Scientist: The target is dihydroanticapsin 7-dehydrogenase from Bacteroidota, with the sequence: MSNPKVVIITGAAGGIGSATAHQFAGKGYNVTLCDIDFQGLSVLTGVLENKYGTDCLTLSGDLSDPVYLKSIIDKTAEKWGRIDVLVNNAAWRTIESMRTMQLDIWEKTLRICLTAPAFLTGWAAAVMEEKQTGGVIVNITSMMAERTSGTGSAYVAAKGALESLIKETAVTYGRSGIRIVGVAPGYIDTELSHDYVDQEGENISARLIEEVTDAVPLGRGGTPEEVAEAVFWLSSESASYITGTTLLVDGGFKPNFSKYSVKKQQFPDEF

The starting minibinder is: SVEADRLLRRIARLMRRLSEVVENGGSPEEIRRVLQQIEVVMAELKEVTEENGEEALYEIAVKPLVELLESI

Backbone model:
């Protein structure tokens, strides 16, 4: 039997994380699934085993705990003797500006969104170097690192720093055959975006979705599956010359500064 | 199917919510409301998985749900 490639996915119980796990499992990878959500991991593990016959290592814990964080690498290497892909997808944020930011919230955000991917990168890379297999590290960033709301100060700082770290670590590890890349999602449509109701009990989700996507040139949110496809492609041999850079998966949102509805009224034949 | 996968994620999130409500000393009324939501989504999952020939996915949700209910 071949020795299947191994992927580590943090935040695996979330929308993008679970779609990513499906993508790699469907390609025959062994998977390490990491999330604080034990129940979500249990369901995901069952689905991957049933659908693809996947060999899973499921590790529930808090990425801000350094013992748990190190165990992700150690237990993966112990189980399969290799690490081929690391997907740093877990994130945590609050909705607040620097007017109301608390130091402990700031530090927790940085630990989960910056420190965890930084050290998982270093430790995964050490395994890849020891085994001389090369590898790929994919960091899920955010378009908000460069196009912000004004209400995500710690998250924006962490994701901006992560963008710089992608470049730094790509330079560090390139001669070891390790590629390090980013994926910056825009608005990603989830099941939660379909459940909004107003004070009268009327479902207003369609109207809210339309308002959010009015600035998106493709006219919709992306899917977790569309992000997962980009992640897998970047990890593949088809992307063998791509390192030290971040791919926007945002439907054109970042370069666009105006709403479709306004442009349609002004230039109906152009939009 | 993508529909079944999305419903499975909703069920997993509701199970996490149930665990949190119990851990935080939530009232029987709060617990009942979350269980009612689970019941609705499980019924939808059953329909979708039967329509798509994916009945094993329904059973995958049942097992961790039963384990959670037995733990509380």
């Amino acid at each position: 039997m071949s020795n299947p490639k191994v992927v580590i996915i943090t935040g695996a119980a979330g929308g993008i994380g679970s779609a990513t796990a499906h993508q790699f499992a469907g390609k025959g990878y062994n998977v390490t699934l990491c999330d604080i959500d034990f129940q979500g991991l249990s369901v995901l593990t069952g689905v991957l085993e049933n659908k693809y016959g996947t060999d899973c290592l499921t590790l529930s814990g808090d990425l801000s705990d350094p013992v748990y964080l190190k165990s992700i690498i150690d237990k993966t290497a112990e189980k399969w003797g290799r690490i081929d892909v690391l997907v740093n997808n877990a994130a945590w944020r609050t909705i607040e500006s620097m007017r109301t930011m608390q130091l402990d919230i700031w530090e927790k955000t940085l630990r989960i969104c910056l420190t965890a991917p930084a050290f998982l990168t270093g430790w995964a890379a050490a395994v890849m170097e020891e085994k001389q297999t090369g590898g790929v590290i994919v960091n899920i960033t955010s378009m908000m690192a460069e196009r912000t709301s004004g209400t995500g100060s710690a998250y924006v700082a962490a994701k901006g720093a992560l963008e710089s770290l992608i470049k730094e670590t790509a330079v560090t590890y390139g001669r070891s055959g390790i590629r390090i890349v980013g994926v910056a999602p825009g608005y990603i449509d989830t099941e939660l975006s379909h459940d909004y109701v107003d004070q009268e009990g009327e479902n207003i989700s369609a109207r809210l979705i339309e308002e959010v996507t009015d600035a998106v040139p493709l006219g919709r949110g992306g899917t977790p599956e569309e992000v997962a496809e980009a992640v897998f492609w970047l990890s593949s041999e088809s992307a063998s010359y791509i390192t030290g850079t971040t791919l926007l998966v945002d439907g054109g949102f970042k370069p666009n500064f105006s709403k479709y509805s306004v442009k349609k009224q002004q230039f109906p034949d152009e939009f | 199917s993508v529909e079944a996968d999305r419903l499975l994620r909703r069920i997993a999130r509701l199970m996490r919510r149930l665990s949190e409500v119990v851990e935080n000393g939530g009232s029987p009324e709060e617990i009942r409301r979350v269980l009612q939501q689970i019941e609705v989504v499980m019924a939808e999952l059953k329909e979708v998985t039967e329509e798509n020939g994916e009945e094993a996915l329904y059973e995958i949700a049942v097992k961790p749900l039963v384990e959670l209910l037995e733990s509380i």

Colleague: Every structure and binding outcome here is computed, not measured.

Scientist: What does the first step, R10E in the binder's first helix, do?

Colleague: Computed binding holds steady. The charge reverses, but neither version has a reliable placement on the target, so there are no contacts to compare. The starting design remains the parent, the one we build on.

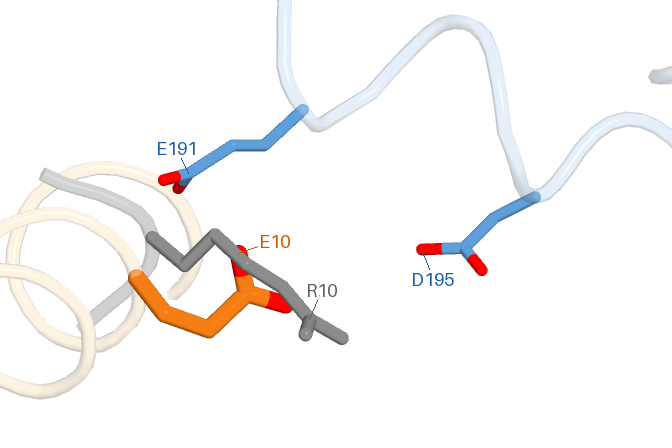
R10E near target Glu191 and Asp195, with the old side chain gray, the new one orange and target residues blue. Dashes in these pictures mark polar contacts in a single prediction; a bond that most other predictions lack is treated as absent in the text.

Scientist: And L68Y, in the third helix?

Colleague: It underperforms in silico and is dropped. Tyrosine is bulkier and more polar than leucine, but the binder's position is still uncertain, leaving the cause unclear.

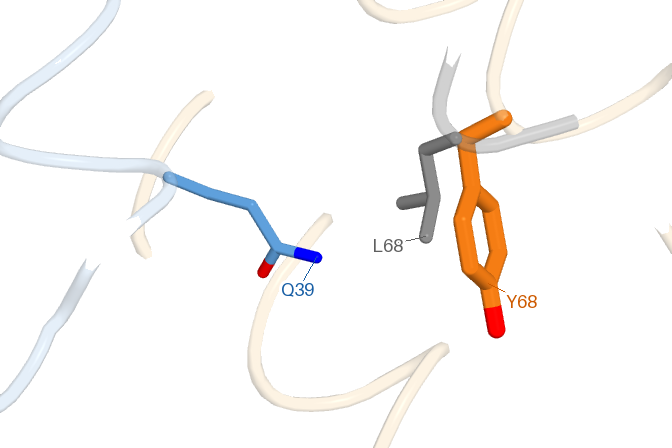
L68Y with target Gln39.

Scientist: What about R16A in the first helix, together with L68R?

Colleague: Computed binding goes down, so the parent stays. One arginine disappears and another appears, and without a dependable model of the complex, neither mutation can be singled out.

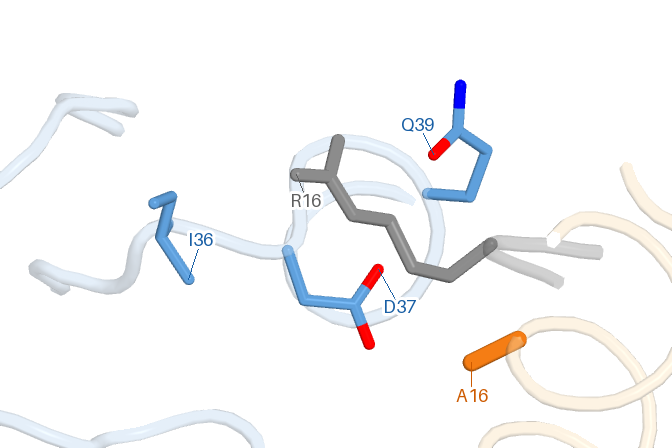
R16A with target Ile36, Asp37 and Gln39.

Scientist: Suppose we combine R32E in the second helix with A56G and L68F in the third.

Colleague: That set underperforms in silico and is discarded. Glycine can loosen a helix, and position 68 again gets a larger side chain, but the placement remains too uncertain to test either explanation.

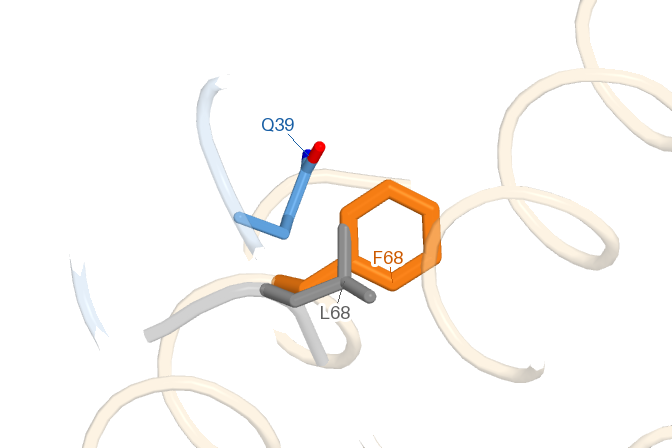
L68F with target Gln39.

Scientist: How does P64I fare, in the third helix?

Colleague: It outperforms the parent in silico and replaces it. The binder now has a defined position, with its Ile64 against target Ser42 and Val43. Proline lacks the backbone hydrogen that a helix uses for hydrogen bonding, so isoleucine probably steadies the helix while supplying a nonpolar partner for the valine.

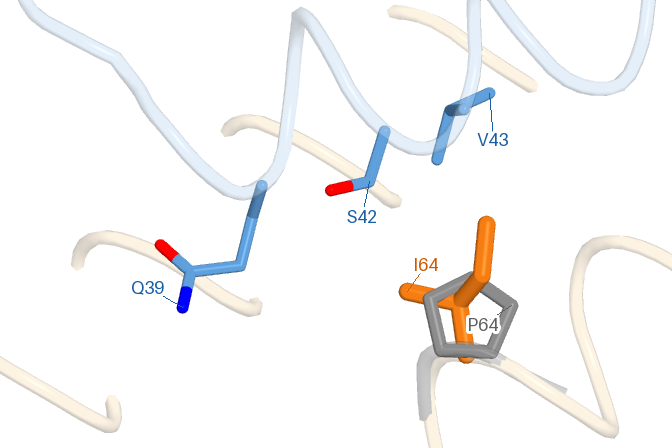
P64I with target Gln39, Ser42 and Val43.

Scientist: What happens with V2K, at the start of the first helix?

Colleague: Computed binding falls, and valine stays. Both side chains rest against target Glu225. Lysine might seem a natural match for glutamate, but no salt bridge appears, and the contacts don't explain the decline.

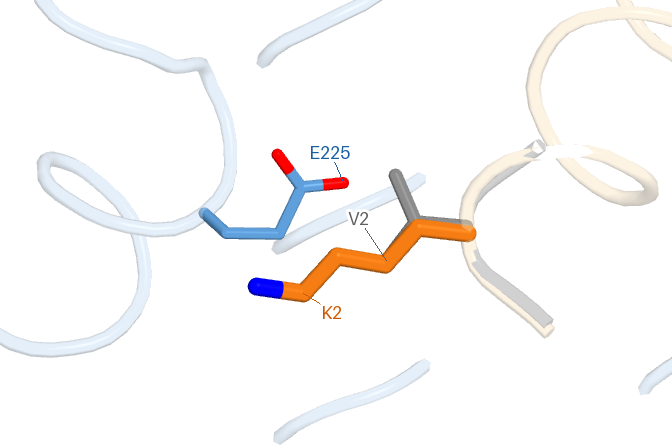
V2K with target Glu225.

Scientist: And L57D with L68T, both in the third helix?

Colleague: Computed binding goes up, and both are carried forward. Binder Leu57 lies against target Val47, whereas Asp57 only grazes it and binder Ile60 picks up contact there. Position 68 brushes target Gln39 either way. Binder Asp5 loses its salt bridge to target Lys51, while binder Ala12 and Arg13 lose touch with target Val43 and Glu191, respectively. The binder may be shifting its seat, but these contacts don't account for the gain.

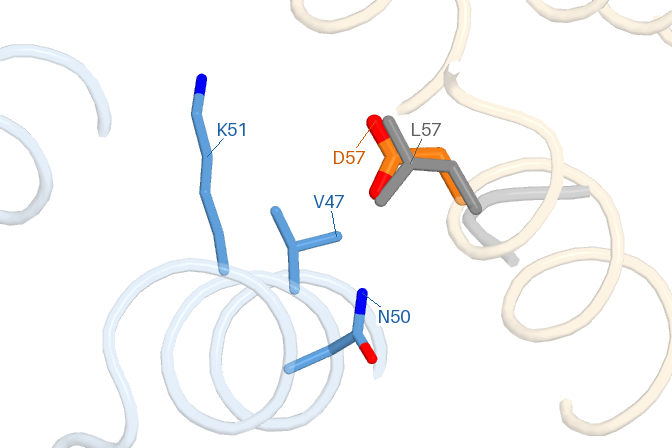
L57D with target Val47, Asn50 and Lys51.

Scientist: What does D57W do at that same position?

Colleague: It performs on a par with the parent in silico, so aspartate stays. Tryptophan reaches well beyond aspartate's light touch, leaning on target Val47 and Lys51 and hydrogen-bonding to Asn50. Binder Asp5 also gains a hydrogen bond to target His22, and binder Ala12 meets target Gln39. Added contacts need not improve a prediction.

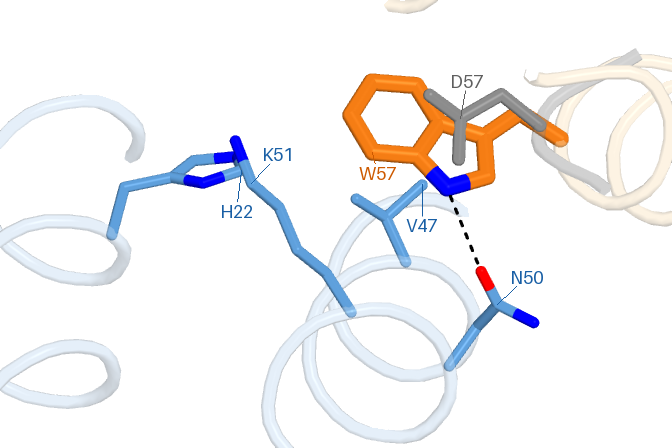
D57W with target His22, Val47, Asn50 and Lys51.

Scientist: How about V2P in the first helix and I60T in the third?

Colleague: The pair outperforms the parent in silico and is adopted. Like valine, binder Pro2 sits against target Glu225, and proline is generally tolerated at a helix's start. Binder Thr60 keeps isoleucine's contact with target Gly46, gives up Val47 and hydrogen-bonds to Asn50. That asparagine also bonds to binder Asp57 and through the backbone to binder Ala56, though binder Arg6 loses a bond to the backbone of target Asp189. The new polar network plausibly helps, but neither mutation is tested alone.

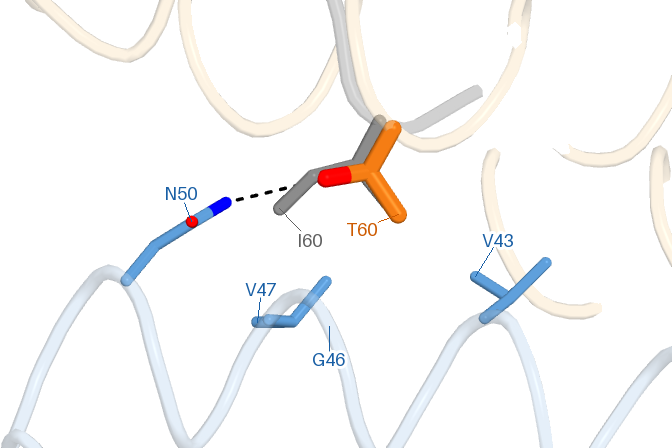
I60T with target Val43, Gly46, Val47 and Asn50.

Scientist: What comes of R10K?

Colleague: Computed binding is essentially unchanged, and arginine stays. Binder Arg10 only skims target Glu191 and Asp195, while lysine settles against the former and forms a salt bridge with the latter. Both offer positive charge to an acidic patch, which may explain the tie.

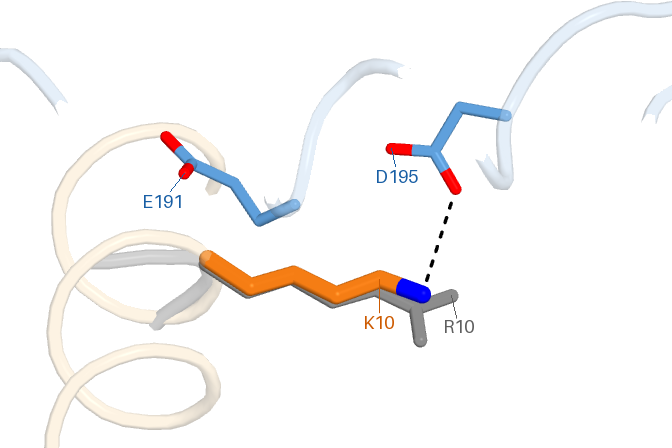
R10K with target Glu191 and Asp195.

Scientist: And I11A, next door?

Colleague: Computed binding rises, making this the new parent. Neither side chain has a lasting contact with the target, but binder Ile64 now reaches target Gln39. The effect is presumably indirect, perhaps because a smaller residue lets the binder's helices settle differently.

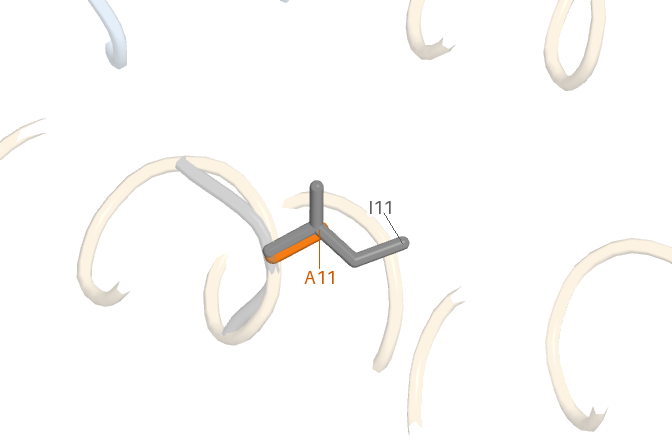
I11A, with no target residue close enough to be drawn.

Scientist: What does R10K do on this parent?

Colleague: Again the two are level in silico, and arginine is retained. This time both side chains touch target Glu191 and form a salt bridge with Asp195, so lysine seems to do the same job. Binder Arg9 loses its packing against target Glu191, at no evident cost.

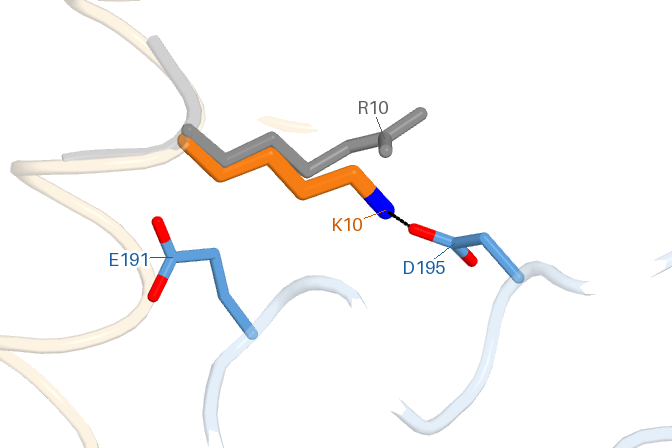
R10K on the newer parent, with target Glu191 and Asp195.

Scientist: Take S19Q, L35R and V66E together, one in each helix.

Colleague: They outperform the parent in silico, and all are kept. None of the new side chains steadily touches the target, and binder Ser19's faint contact with target Gln39 disappears. Elsewhere, binder Arg16 gains a salt bridge to target Asp37, binder Asp57 moves from target Val47 to Lys51, and binder Tyr58 takes over at Val47. Binder Ala12 and Ala56 lose their packing against target Val43 and Asn50, respectively. An indirect adjustment of the fit seems likely, though the credit can't be divided.

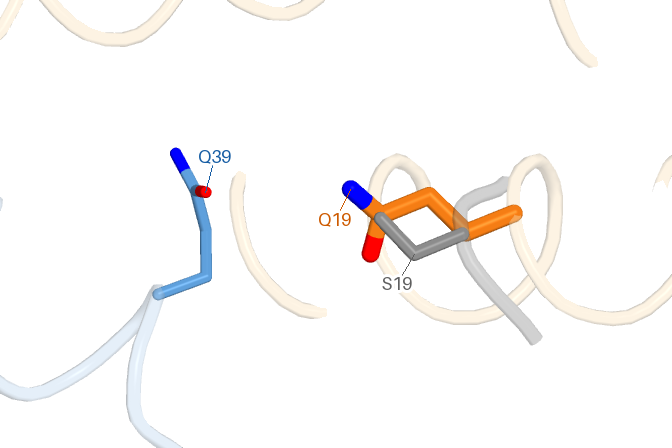
S19Q with target Gln39.

Scientist: What about D5L and R16K in the first helix?

Colleague: Computed binding goes down sharply, so both are rejected. Binder Leu5 keeps aspartate's contact with target His22, adds Ser18 and removes a negative charge near Glu225, which looks harmless. But binder Lys16 loses arginine's packing and salt bridge with target Asp37. Lysine's shorter reach is a plausible cause, although D5L could contribute.

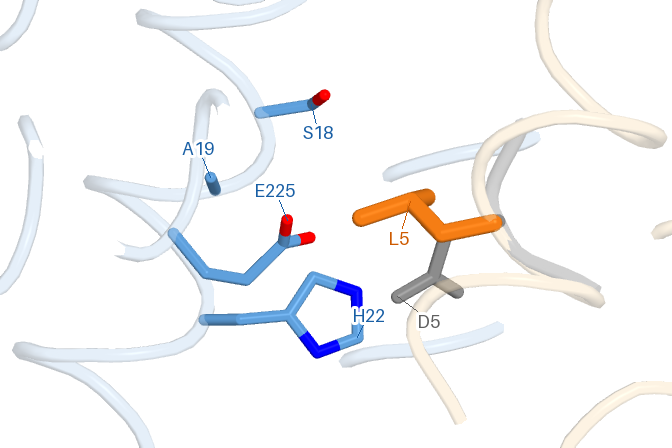
D5L with target Ser18, Ala19, His22 and Glu225.

Scientist: And Y58F, in the third helix?

Colleague: Computed binding hardly moves, and tyrosine stays. Either ring lies against target Val47, suggesting that the hydroxyl matters little.

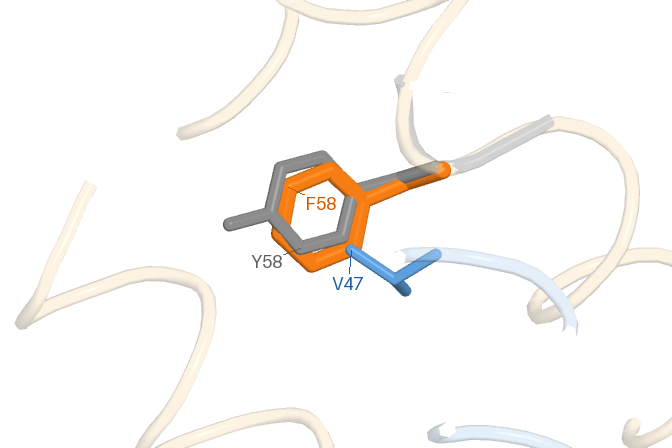
Y58F with target Val47.

Scientist: Which design comes out best overall?

Colleague: The one made by adding S19Q, L35R and V66E, which also carries P64I, L57D, L68T, V2P, I60T and I11A. It far outperforms the start in silico, with a confidently predicted interface.

Its sequence is: SPEADRLLRRAARLMRRLQEVVENGGSPEEIRRVRQQIEVVMAELKEVTEENGEEADYETAVKILEETLESI

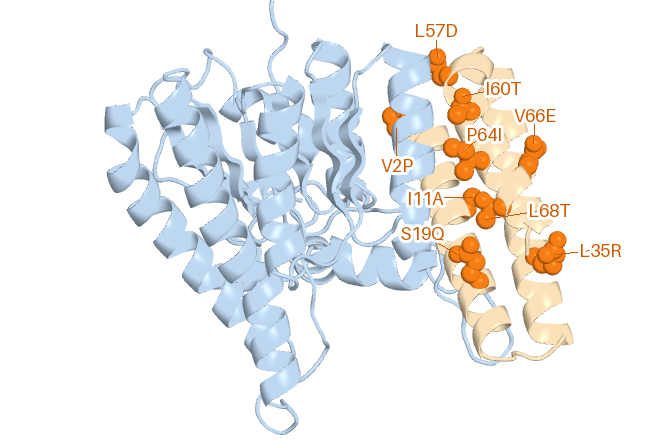
The final complex, with the target pale blue, the binder pale orange and side chains that differ from the start as orange spheres.

Scientist: So what does this target want from a binder?

Colleague: The predictions favor nonpolar side chains around the target's valines: binder Leu8, Ala61, Ile64 and Leu65 at Val43, and an aromatic ring at binder position 58 against Val47. Nearby, they favor hydrogen bonds to target Asn50, supplied by binder Thr60 and through the backbone at Ala56. Binder Met15 and Thr68 meet target Gln39.

They also favor positive charge along the first helix, facing the target's acidic residues. Binder Arg9 pairs with Glu191 and hydrogen-bonds to Ser18, binder Arg16 pairs with Asp37, and either arginine or lysine at position 10 serves Asp195. Binder Arg6 and Arg13 add packing against target Glu191 and Leu192, and a small residue is preferred at binder position 11.

In the binder, the predictions argue against proline at 64, lysine at 2, and combining D5L with R16K. Large residues at 68 also look unpromising, though that evidence comes from designs with uncertain placement.